Biochemist: The target is phospholipase A2 inhibitor gamma subunit B from Gloydius brevicaudus siniticus: LECEVCMQPGKRCNGSMMTCKDNEDTCVMFQTEVIRAPLSFTFTSKMCSTSDTCHLDYVETNLPYELAVRSRRACCVGDECKTMPPVVLEHHDNRYNGLHCPGCIGFGSHECNEKLVSCRDTENQCLSLIGKNFDFVADDITIKGCATESLCSLLQKKIFSAIGEFDLDVKCTPVFPQSSQ

The starting nanobody, numbered sequentially along its chain, is: QVQLQESGGGLVQPGGSLRLSCAASGFIDNFDFMYWVRQAPEKGLEWVSVIVFFGLIKYYADSVKGRFTVSRDNAKNTLYLQMNSLKPEDAAQYYCAKAKRYTEDGNFDVRGQGTQVTVSS

Structural biologist: All structures and binding changes here are computed predictions, not measurements.

Biochemist: Can you tell me whether I57→F in the binder improves or worsens binding?

Structural biologist: Neither; it is predicted to be neutral. This CDR2 side chain keeps target F41 and F43 and also reaches V34 and A162. Binder K58 loses its salt bridge to target E165, so gains and losses may cancel. The starting design remains the template.

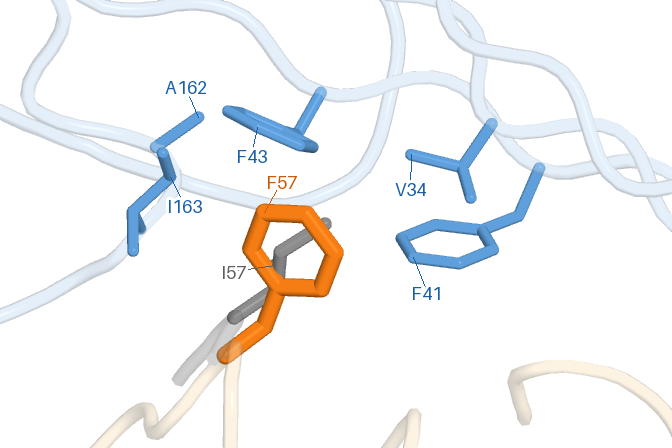
I57→F, with the old side chain gray, the new one orange, and target V34, F41, F43 and A162 blue. Each close-up shows one of several predicted models, with close polar atoms joined by dashes; the description keeps to bonds found in a majority of the models.

Biochemist: Would it bind better or worse after V52→G/I57→Y/Y102→F/T103→S?

Structural biologist: Worse, by prediction. In the template, binder V52 and I57 meet target F41, Y102 rests on target P9, and T103 has no regular partner. The mutant cannot be placed reliably, so contacts cannot identify a culprit.

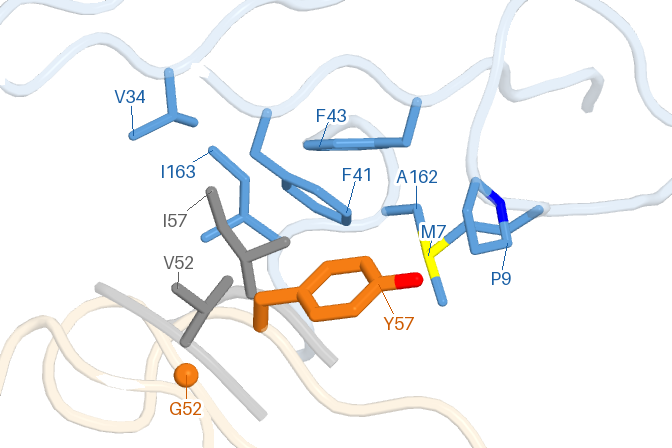
I57→Y and V52→G, with target M7, P9, F41 and F43.

Biochemist: Would N30→G/V52→A/E104→S/G106→L leave it binding any differently from the template?

Structural biologist: Yes, it is expected to bind more weakly. Binder N30 and V52 originally touch target F107 and F41, respectively, while the two CDR3 positions lack stable contacts. Trimming the contacting side chains may cost packing, but the mutant's pose is too uncertain to tell.

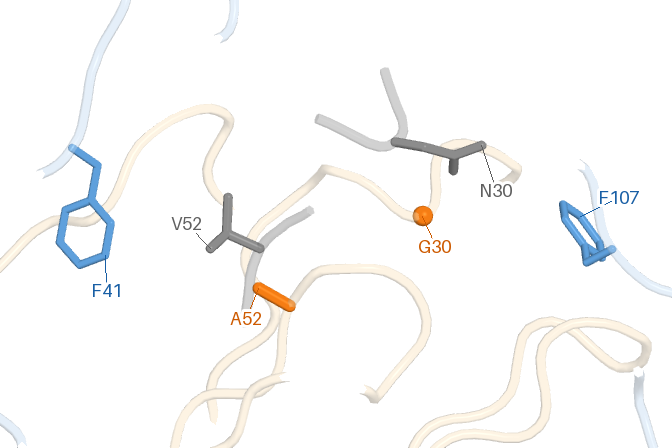
N30→G and V52→A, with target F41 and F107.

Biochemist: Suppose I say G106→Y would impair recognition of the target. True?

Structural biologist: Not true; predicted recognition stays steady. Neither glycine nor tyrosine at this CDR3 position consistently reaches the target, which probably explains why the added ring matters little. The template stays.

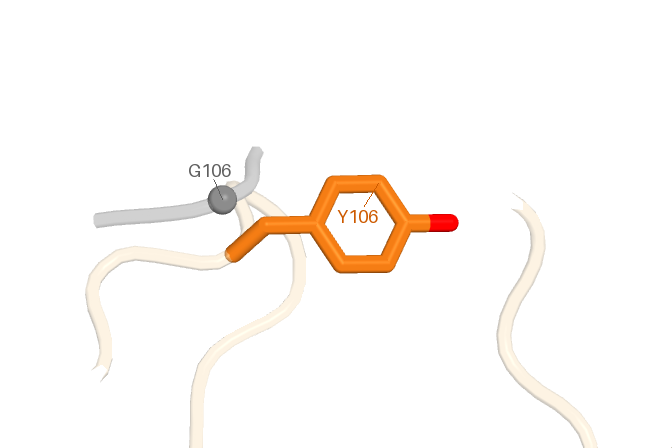
G106→Y, with no target residue close enough to draw.

Biochemist: What does I57→Y alone do to affinity?

Structural biologist: It raises predicted affinity slightly, and this mutant becomes the template. Tyrosine keeps target F43 but gives up F41. Binder F53 picks up target F41 while leaving L67. That exchange doesn't clearly explain the small gain.

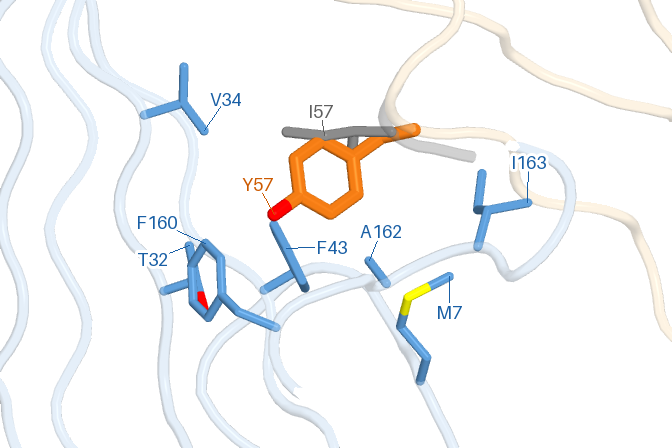
I57→Y, with target M7, V34, F43 and I163.

Biochemist: Does N30→Y improve or worsen binding?

Structural biologist: It improves modelled binding and is carried forward alongside Y57. In CDR1, asparagine touches only target F107, whereas tyrosine spans Y65, I105 and F107. A broad ring plausibly suits that hydrophobic patch. Neighbouring binder F31 also trades target L67 for V34, I35 and L39, so some benefit may be indirect.

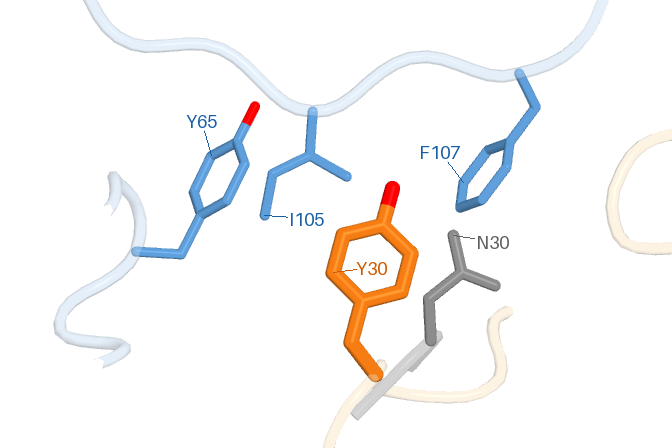
N30→Y, with target Y65, I105 and F107.

Biochemist: Would it bind better or worse after Y30→D/F53→H/Y57→F/K100→E?

Structural biologist: Far worse, the prediction says. In the template, binder Y30 covers its patch, F53 meets target V34 and F41, and Y57 now lies against target M7, P9, F41 and F43. Binder K100 just grazes target L39. More polar residues at 30 and 53 may suit these surfaces poorly, but no dependable pose emerges, and no replacement can be singled out.

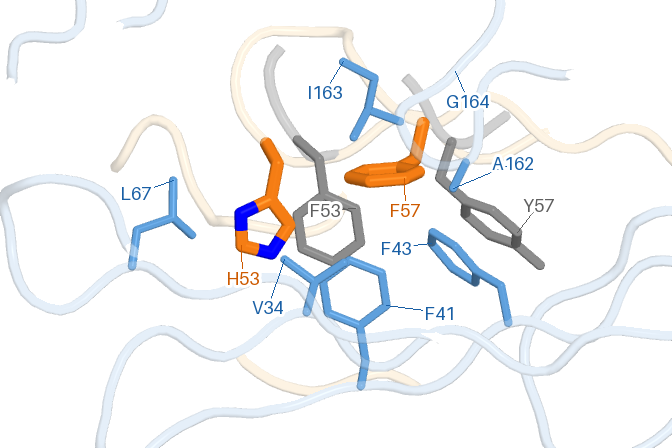
Y57→F and F53→H, with target V34, F41, F43 and L67.

Biochemist: Would Y30→P/L56→F/K100→E/R101→E bind any differently from the template?

Structural biologist: Yes, more weakly in the model, with a shifted pose. Binder F56 exchanges leucine's contact with target I163 for I143, F166 and L168, plus a backbone hydrogen bond to G164. Binder E100 meets target R36 and L39. However, P30 only brushes target F107, E101 loses target L39, and binder F31 leaves target I35, R36 and L39. Those losses may outweigh the new packing.

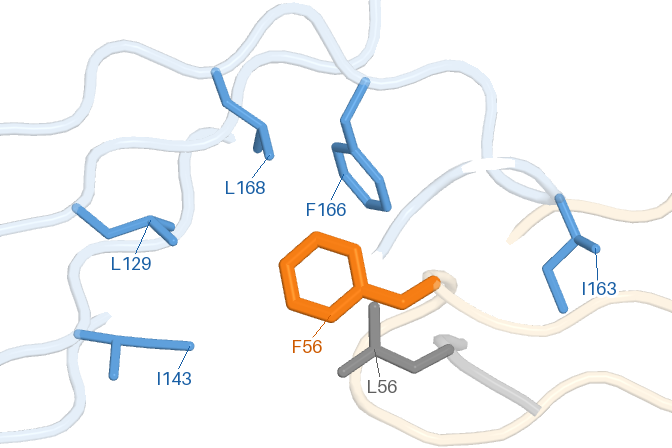
L56→F, with target I143, I163, F166 and L168.

Biochemist: Suppose I say Y57→F alone would impair recognition. True?

Structural biologist: True, predicted recognition is impaired. Without its hydroxyl, the ring keeps target F43 but swaps M7, P9 and F41 for V34 and A162. The binder also moves, separating its Y30 from target I105 and its F31 from target V34 and I35. The cost may therefore extend into CDR1.

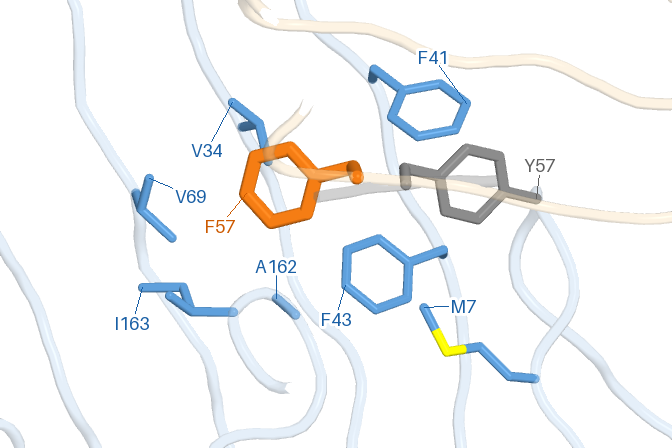
Y57→F, with target M7, V34, F41, F43 and A162.

Biochemist: What does V52→A/Y57→F/K100→P/Y102→F do to affinity?

Structural biologist: It raises computed affinity greatly, making this the new template. Here binder F57 retains target M7, P9, F41 and F43, and F102 retains target P9 and F41. Position 52 has no stable contact before or after, and P100 drops lysine's faint touch on target L39.

These contacts don't explain the gain. Proline might stiffen CDR3, and alanine might let nearby rings settle differently, but neither is isolated. Since Y57→F alone is unfavourable, its effect seems to depend on the accompanying replacements.

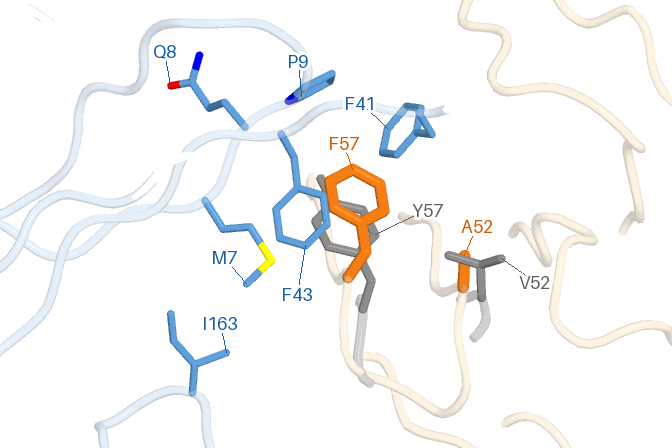
Y57→F and V52→A, with target M7, P9, F41 and F43.

Biochemist: Can you tell me whether F57→M improves or worsens binding?

Structural biologist: It worsens predicted binding sharply. Methionine holds target M7 and F43 but loses P9 and F41. The pose changes, pulling binder Y30 off target Y65 and I105. A flexible hydrophobic chain apparently cannot stand in for the flat ring here.

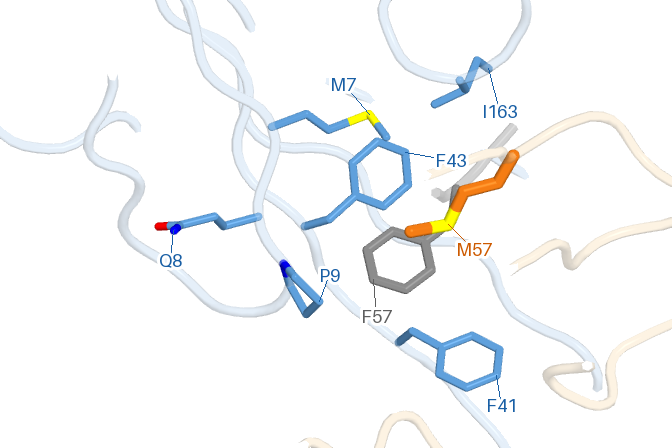
F57→M, with target M7, P9, F41 and F43.

Biochemist: Would it bind better or worse after F33→M?

Structural biologist: Worse, according to the model. Either CDR1 side chain touches target F41, though a ring may fit that aromatic partner better. Elsewhere, binder F54 loses target I105, framework hydrogen bonds rearrange, and binder D73 approaches the similarly negative target D140. Any of these could contribute.

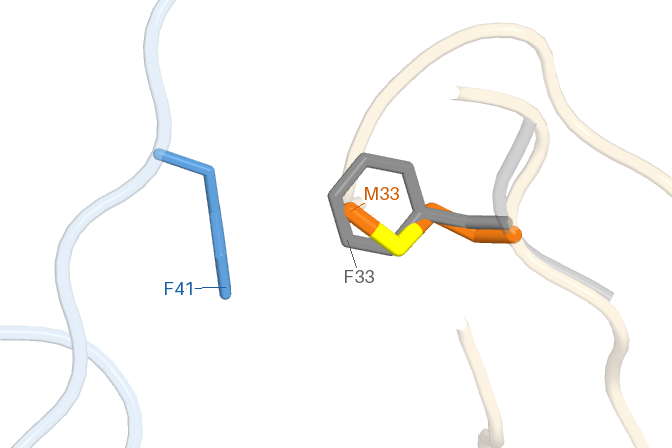
F33→M, with target F41.

Biochemist: Would Y30→P/L56→F/F57→Y/F102→Y leave it binding any differently?

Structural biologist: Yes, weaker binding is predicted. Binder P30 gives up target Y65 and I105 and merely skims R36. Y57 loses target P9, while Y102 keeps the same partners. Position 56 moves from target F43 to I141, I143, I163 and F166, but again the extra hydrophobic contact there doesn't rescue the combination.

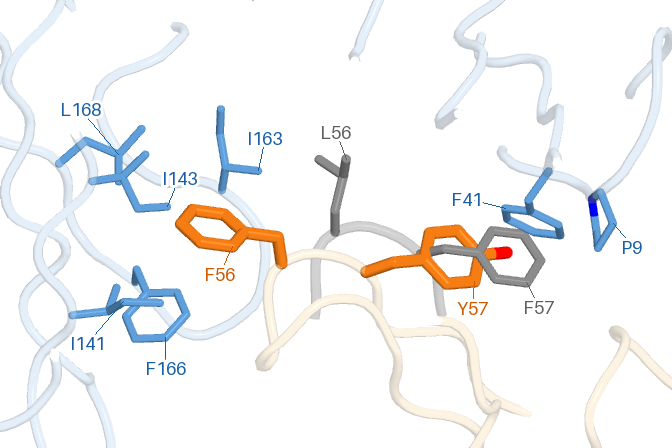
F57→Y and L56→F, with target P9, F41, I141, I143, I163 and F166.

Biochemist: Suppose I say F57→Y alone would impair recognition. True?

Structural biologist: True, and the predicted loss is large. Tyrosine keeps target M7, F41 and F43, but both it and binder Y59 lose target P9. Binder N74 also loses a hydrogen bond to target D139. The hydroxyl may be hard to accommodate in this template, although the previous one prefers it, so the preference at 57 appears to depend on the surrounding sequence.

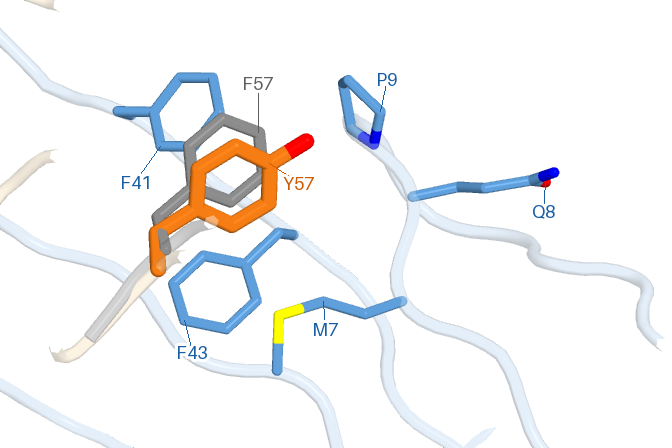
F57→Y, with target M7, Q8, P9, F41 and F43.

Biochemist: What does Y30→D do to affinity?

Structural biologist: Nothing meaningful; predicted affinity holds steady, and the template is kept. Tyrosine's packing against target Y65 and I105 gives way to glancing contacts with those residues and R36. New contacts may compensate: binder R19 meets target F136 and V137, and binder F54 meets target L67. Despite its earlier benefit, the ring at 30 seems dispensable here.

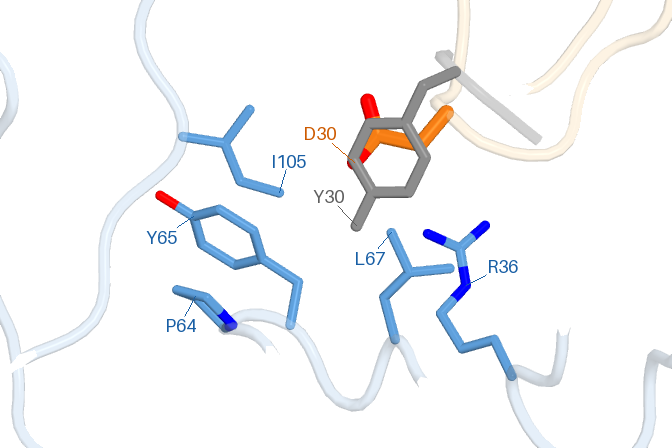
Y30→D, with target R36, Y65 and I105.

Biochemist: Which design comes out best overall?

Structural biologist: The one carrying N30→Y/V52→A/I57→F/K100→P/Y102→F, which has a confidently modelled interface and is predicted to bind far better than the start: QVQLQESGGGLVQPGGSLRLSCAASGFIDYFDFMYWVRQAPEKGLEWVSVIAFFGLFKYYADSVKGRFTVSRDNAKNTLYLQMNSLKPEDAAQYYCAKAPRFTEDGNFDVRGQGTQVTVSS

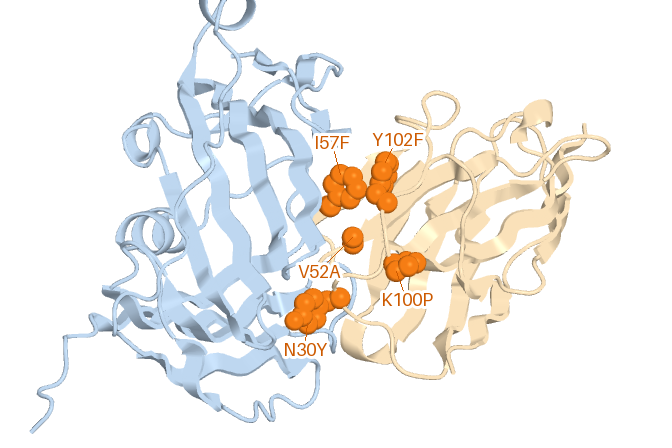
The final complex, with the target pale blue, the binder pale orange, and side chains that differ from the start as orange spheres.

Biochemist: So what does this target want from a binder?

Structural biologist: The predictions favor aromatic side chains spread over its hydrophobic strands. Binder F33, F53, F57 and F102 gather around target F41, and binder F57, Y59 and F102 cover target P9. Binder F31 lies along target V34, I35, R36 and L39, while F54 meets target I105, F107 and I141. Binder D29 adds a salt bridge to target R36, and the framework rests on target F136 and hydrogen-bonds to D139, though these contacts are not tested separately.

The clearest preferences are phenylalanine over methionine at binder positions 33 and 57, and over tyrosine at 57 once A52, P100 and F102 are present. Those three are best kept together with F57, since without them tyrosine does better. At position 30, tyrosine is favored over asparagine, but aspartate is tolerated in the final design. A ring at 106, away from the target, offers no predicted gain.

The predictions disfavor the combinations that put glycine at 30 or 52, pair P30 with F56, or bring in D30 and H53 with E100, though individual blame is unresolved. They also caution against changing how the binder sits: every mutant with a shifted pose fares worse despite gaining new contacts.